The target is a bacterial gamma-glutamylcyclotransferase AIG2-like domain-containing protein.

Target sequence: MTAATVYLFSYGTLQDKAVQLANFGRELSGSADAMPGYEQSWVEITDPDVLATSGKTHHPILRPGSENSAPISGTVFQITPEELAAADSYEVSDYKRVSVVLQSGIEAWVYVSA

Starting nanobody, numbered sequentially along the chain: QVQLVESGGGLAKPGGSLRLSCVATGTSSRFTPAGWYRQAPGKDRELVAEINVLGSTNYADSVKGRFTISRDDAKNAVYLQMSDLKSEDTAVYYCNINFIKLYRGQFYLLDYWGQGTRVTVSS

A model of the two together, with the target as the first chain:
């Protein structure tokens, strides 16, 4: 039996253990990494449930960067394809999942704003 | 807007059974950890039972072997089967459901509570 591993990169809230436990039922194994080719910016939170729960007015988004953009720091997690599919099932706003090659050379998925 | 609707409470005799239900409306996503809490008069709210996204359960010692939590993801529902009821089980029972929202590439943990359903166990 091959235990297939996929990589999921997070620059935001998935780094919180409570989010990991709620989403996957376990704390994830991860390591520091960085994602080149994107720029981080901040957008206003307009969803009432997210505003009420997070206590924040803005949250980070990623969009394609310039050739001089510094890599985005974050955590790369090892998960299963089944766990990736489960994470996809939480569709409540515009987002997409893209594949990137991290600074370490790891090919990872990342959720970005569409 | 997510709303939790609790039902199944009421009056029971010692040794009896009740089944509590909690249905989340206003969402179609798989819900995350859910649980039942209770609060008796003059006491703090306490965890009774919880079930995580994978179906793993945890119970307060006072209810182990008598209560069973379960979930039905298709109906966005969580249940508490209460058996061998005792007078000390008298309380208002609250449903708690967490919901994950993936909002513009970020995961947010949303925490919802029901308004409570009263359970009274008396001879």

All structures and effects described here come from computer prediction, not measurement.

## Mutant 1: V53A, Y103R

In the binder's CDR2, V53 rests against target F24. In CDR3, Y103 lies against target I45, D47, V50 and H59 and hydrogen-bonds to T46.

The pair is predicted to be tolerated, and the starting design remains the running best. A53 only grazes target A22, while R103 forms salt bridges with target D47 and D94 and touches V92. Charge pairing may offset the lost packing.

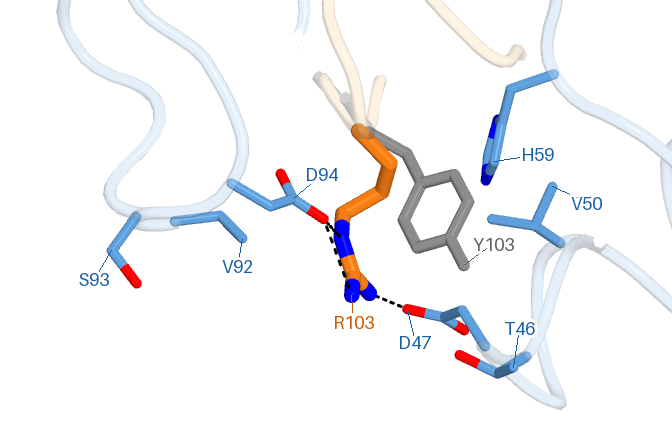
Y103R, with the old side chain gray, the new one orange and target residues, including T46, D47 and D94, blue. Dashes in these pictures mark polar contacts in a single prediction; the text goes by what most predictions agree on, which may be fewer bonds.

## Mutant 2: L54I, I100N, R104L

Binder L54 in CDR2 touches target G25. In CDR3, I100 contacts target A22 and Y90, and R104 contacts H59.

The modelled interface deteriorates. I54 keeps its contact, N100 hydrogen-bonds to target N23, and L104 meets H59 and I61. However, binder Y103 loses a hydrogen bond to target T46, and Y108 leaves S54. These losses may outweigh the gains, though no single mutation can be blamed.

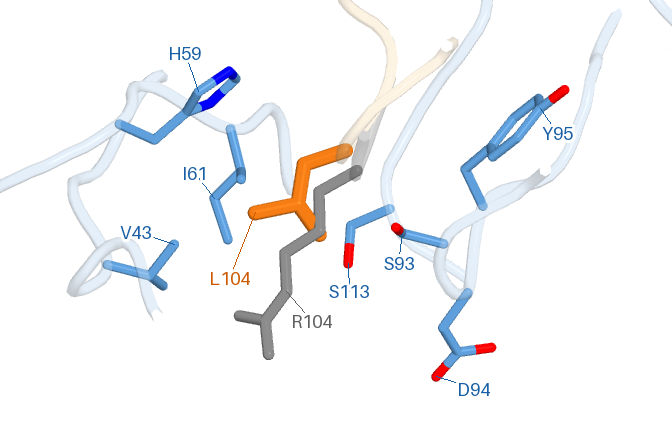
R104L beside target H59, I61 and D94.

## Mutant 3: Y103R, R104K

Binder Y103 lies along target I45, T46, D47, V50 and H59, and R104 also leans on H59.

Here the modelled interface improves, making this the running best. R103 pairs with target D47 and touches V92. K104 contacts target H59, D94 and S113, its backbone hydrogen-bonding to D94, while binder Y108 gains H59. Since Y103R brought no net gain alongside V53A, the benefit may depend on K104 or on keeping V53.

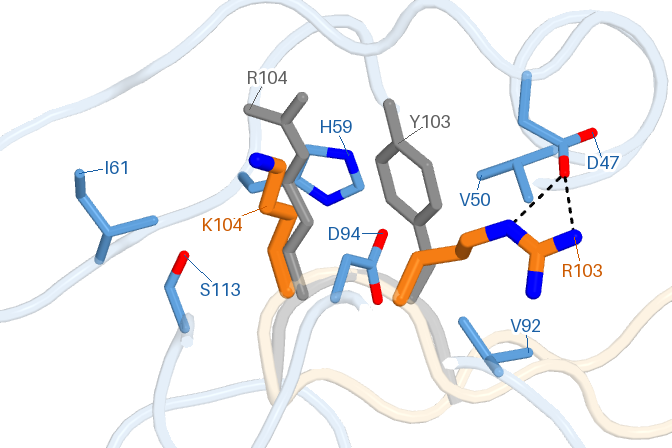
Y103R and R104K among target D47, H59, V92 and D94.

## Mutant 4: R30V, L102F

Binder R30 in CDR1 brushes target N23, A86, S89 and Y90. L102 in CDR3 sits against target Y95 and Y111.

This combination is predicted to be severely damaging, and no reliable binding arrangement emerges. Phenylalanine may be too bulky beside those tyrosines, but a contribution from R30V cannot be excluded.

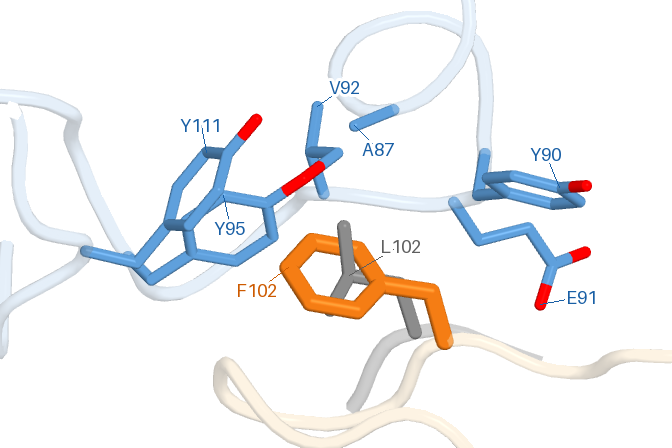
L102F near target Y90, Y95 and Y111.

## Mutant 5: L54I, R103Y, K104T

Binder L54 touches target G25, R103 pairs with D47, and K104 contacts H59, D94 and S113.

The modelled interface deteriorates sharply. I54 barely reaches the target, Y103 regains its earlier contacts, and T104 hydrogen-bonds to target H59 instead of D94. Binder K101 also loses a salt bridge to target D49, and Q106 a hydrogen bond to Y11. Weaker engagement of the target's aspartates is a plausible cause.

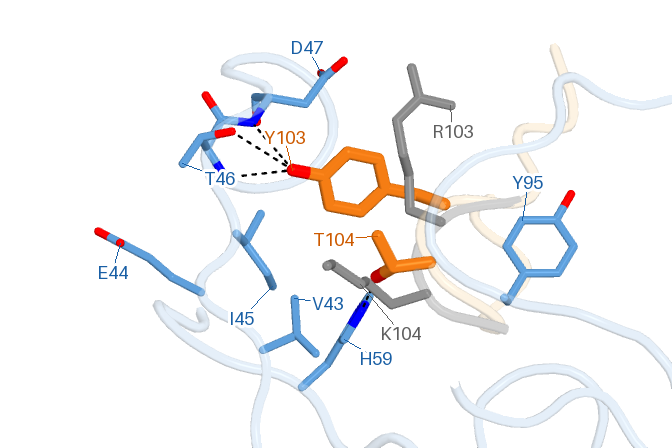
R103Y and K104T beside target V43, T46, D47 and H59.

## Mutant 6: V53L, I100F, Q106M

Binder V53 contacts target F24, and I100 contacts A22, N23 and Y90. Q106 in CDR3 touches target P60 and hydrogen-bonds to Y11 and the T13 backbone.

Together the mutations are predicted to be highly damaging, leaving the binder's placement uncertain. Methionine cannot reproduce glutamine's hydrogen bonds, and the other two larger side chains may crowd the target. Their effects cannot be separated.

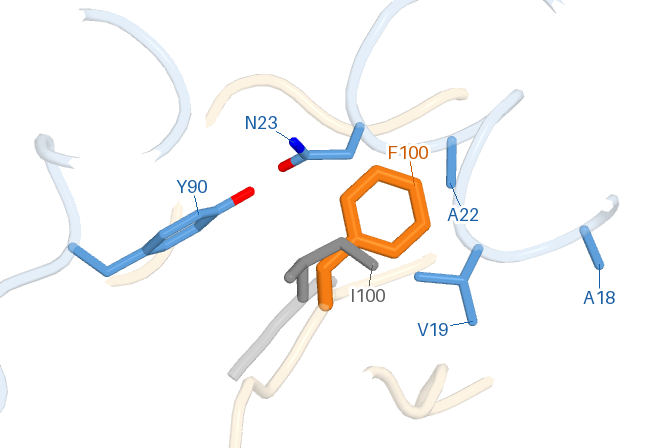
I100F overlaid on the earlier design's pose, near target A22, N23 and Y90.

## Mutant 7: L102G, Y108N

In CDR3, binder L102 meets target Y95 and Y111. Y108 lies against target V50, S54 and H59, also hydrogen-bonding to H59.

The modelled interface deteriorates greatly, with no dependable complex. Both mutations remove substantial packing surface, and glycine may also loosen the loop.

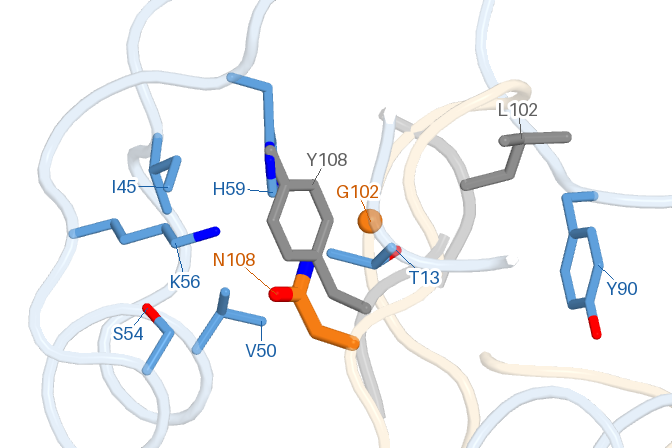
L102G and Y108N, with target V50, S54, H59 and Y90.

## Mutant 8: D111N, Y112R

At the end of CDR3, binder D111 has no consistent target contact, and Y112 grazes target D49.

The modelled interface is essentially unchanged, so mutant 3 stays the running best. N111 remains unengaged, while R112 forms a salt bridge with target D49. Such a pair may add little at the interface's edge, where water competes for both charges.

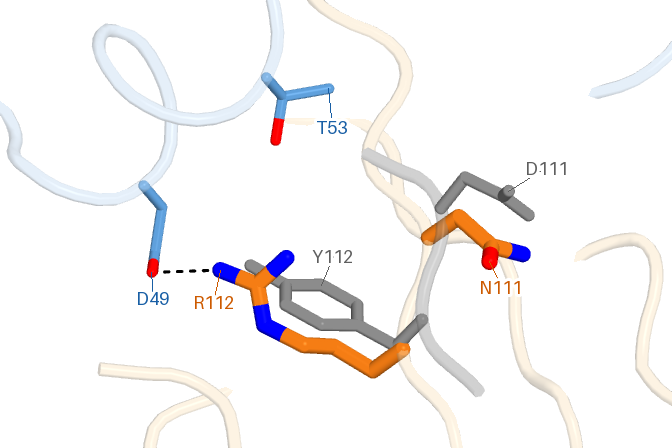
D111N and Y112R near target D49 and T53.

## Mutant 9: K104M

Binder K104 contacts target H59, D94 and S113, with a backbone hydrogen bond to D94.

Methionine is predicted to be tolerated, though it is not carried forward. It preserves all these contacts, suggesting that a long, unbranched side chain and the backbone's position matter more here than positive charge.

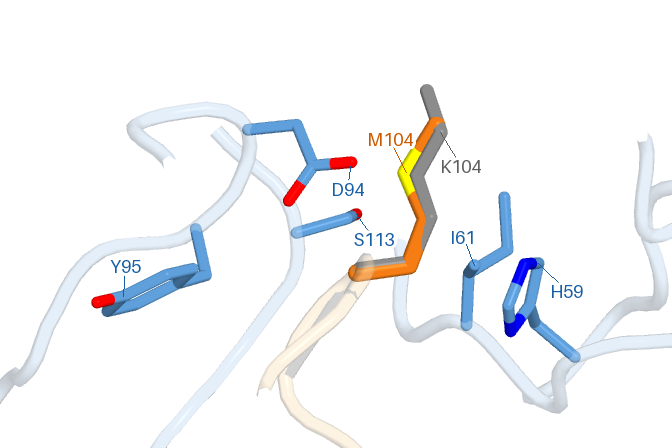
K104M beside target H59, D94 and S113.

## Mutant 10: Q106E, L110V

Binder Q106 hydrogen-bonds to target Y11 and the T13 backbone and touches P60. Further along CDR3, L110 rests on target D49 and T53.

The modelled interface holds steady, and the running best stands. E106 loses the bond to target Y11 but keeps T13 and P60 and adds G12. V110 contacts target D49 and V50. Retaining a polar partner for the T13 backbone may be what matters at 106.

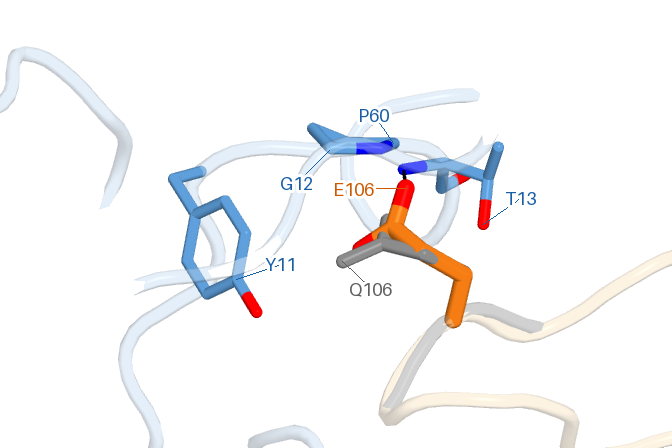
Q106E among target Y11, G12, T13 and P60.

## Mutant 11: T32V, Y108S

Binder T32 in CDR1 touches target A22, while Y108 covers V50, S54 and H59.

The prediction is that this pair is very damaging, with no trustworthy placement of the binder. T32V preserves size, whereas Y108S removes a whole ring. Together with mutant 7, this points to a need for bulk at 108, although neither mutant isolates it.

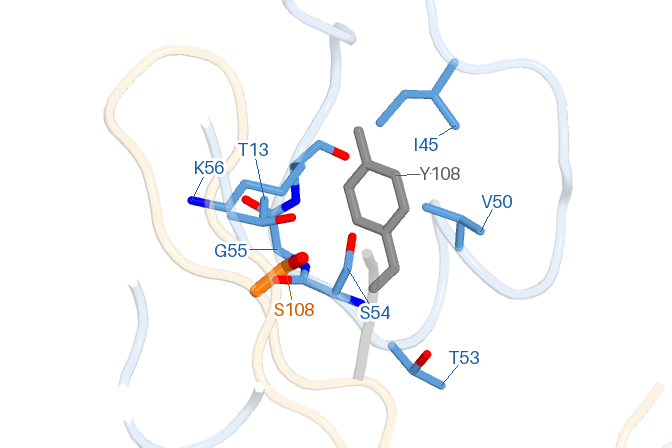
Y108S overlaid on the earlier design's pose, near target I45, V50 and S54.

## Mutant 12: F107H

Binder F107 in CDR3 nestles among target L14, V19, N23, A87 and Y111, and its backbone hydrogen-bonds to T13.

Histidine is predicted to be advantageous, giving a new running best. H107 gives up target V19 and N23 but keeps the other contacts and adds a hydrogen bond to the A87 backbone. The site apparently suits a flat ring that can also satisfy a polar group.

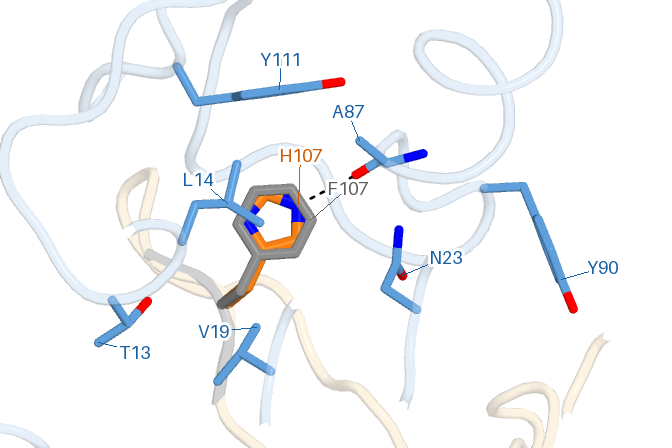
F107H among target T13, L14, A87 and Y111.

## Mutant 13: H107L

Binder H107 sits against target L14, A87 and Y111 and hydrogen-bonds to the A87 backbone and, through its own backbone, to T13.

With leucine, the modelled interface deteriorates drastically and no convincing complex forms. Phenylalanine occupied this site without a side-chain hydrogen bond, so losing the flat aromatic shape is the likelier explanation.

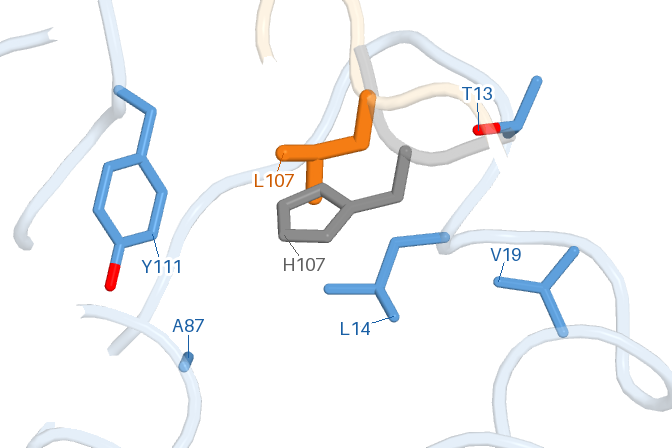
H107L near target L14, A87 and Y111.

## Mutant 14: S28G

Binder S28 in CDR1 hydrogen-bonds to target E91.

Glycine is predicted to be tolerated, leaving mutant 12 as the running best. G28 only skims target E91, while binder R30 gains a hydrogen bond to the target N23 backbone. The serine's bond appears dispensable or readily compensated.

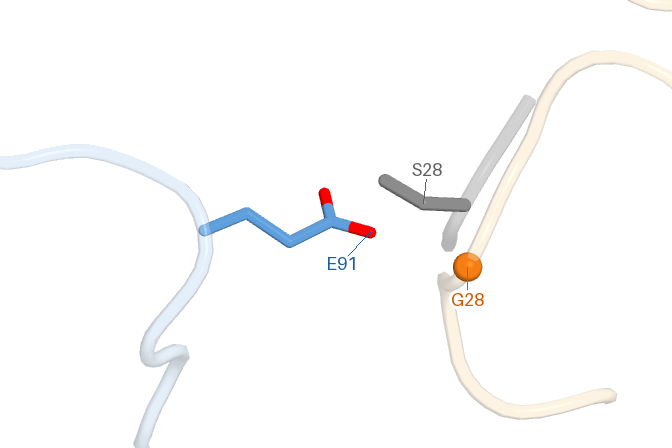
S28G beside target E91.

## Mutant 15: S28G, P33S, D111S

In CDR1, binder S28 bonds to target E91 and P33 touches A22. In CDR3, D111 grazes target T53.

The modelled interface improves, and all three mutations enter the running best. The contacts do not explain why: G28 and S33 have no persistent partners, and S111 still only grazes target T53. Since S28G alone was neutral, the gain probably involves the other mutations, perhaps through altered loop shape or less negative charge near an acidic surface.

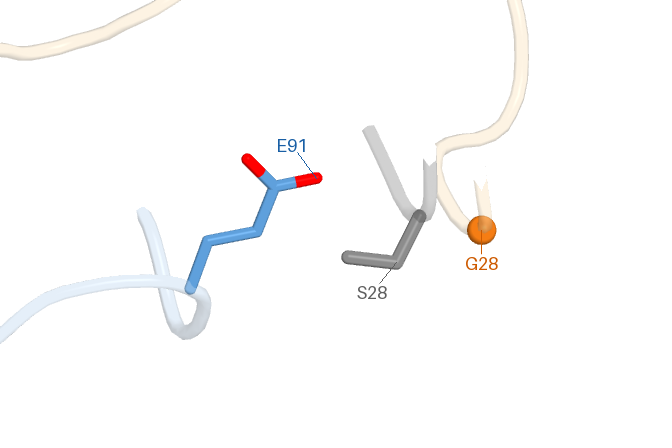
S28G with target E91.

## Mutant 16: R103F, S111L

Binder R103 pairs with target D47 and touches V92, while S111 lightly contacts T53.

These mutations are predicted to be damaging. L111 has no stable contact, and F103 occupies roughly the original tyrosine's site against target I45, D47, V50 and H59. The salt bridge at 103 disappears, as do those of binder K101's interactions that involve target D49 and K104's backbone bond to target D94. Mutant 5 likewise loses these bonds, suggesting that arginine helps position the loop.

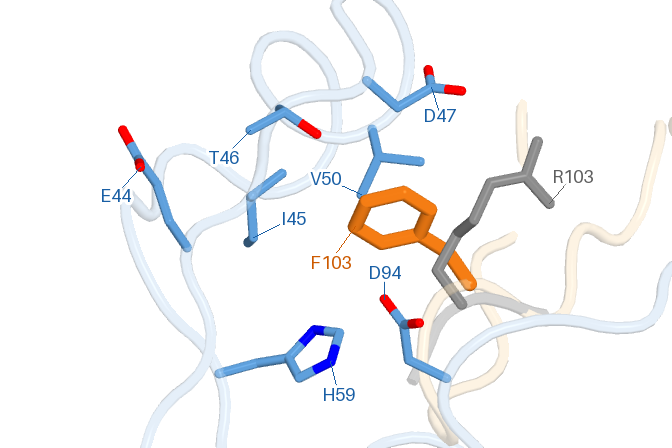
R103F near target I45, D47, V50 and H59.

## What the target wants

The best design overall is mutant 15, carrying S28G, P33S, Y103R, R104K, F107H and D111S. Its interface is confidently modelled and greatly improved over the start.

Final sequence: QVQLVESGGGLAKPGGSLRLSCVATGTGSRFTSAGWYRQAPGKDRELVAEINVLGSTNYADSVKGRFTISRDDAKNAVYLQMSDLKSEDTAVYYCNINFIKLRKGQHYLLSYWGQGTRVTVSS

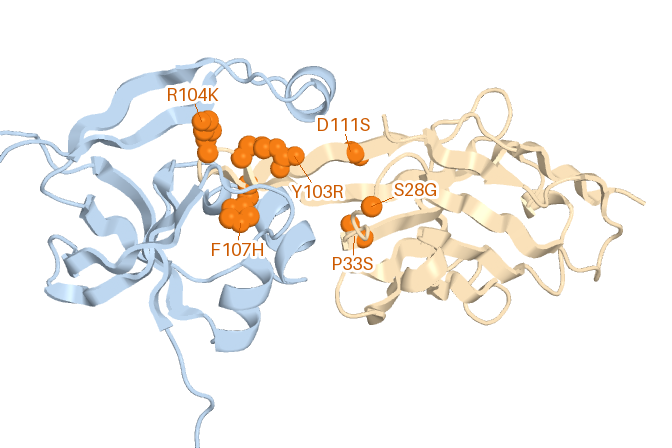
The final complex, with the target pale blue, the binder pale orange and side chains that differ from the start as orange spheres.

CDR3 carries the interface. The predictions favor positive residues at binder 101 and 103, facing target D47 and D49, and a long, unbranched residue at 104, either lysine or methionine, whose backbone bonds to target D94. They favor glutamine or glutamate at 106 for the target T13 backbone. The clearest preference is a ring at 107, with histidine best of those tried, bonding to the target A87 backbone.

On evidence from combined mutations, the predictions also favor keeping binder I100 against target A22 and N23, L102 against Y95 and Y111, and Y108 against V50, S54 and H59. Binder positions 28, 33 and 110 to 112 allow more variation.

The changes to avoid are leucine at 107 and, less certainly, small residues at 108, large size changes at 102 and a return to aromatics at 103. An added salt bridge at the edge brings no predicted gain, so the priority is preserving the fit of central CDR3.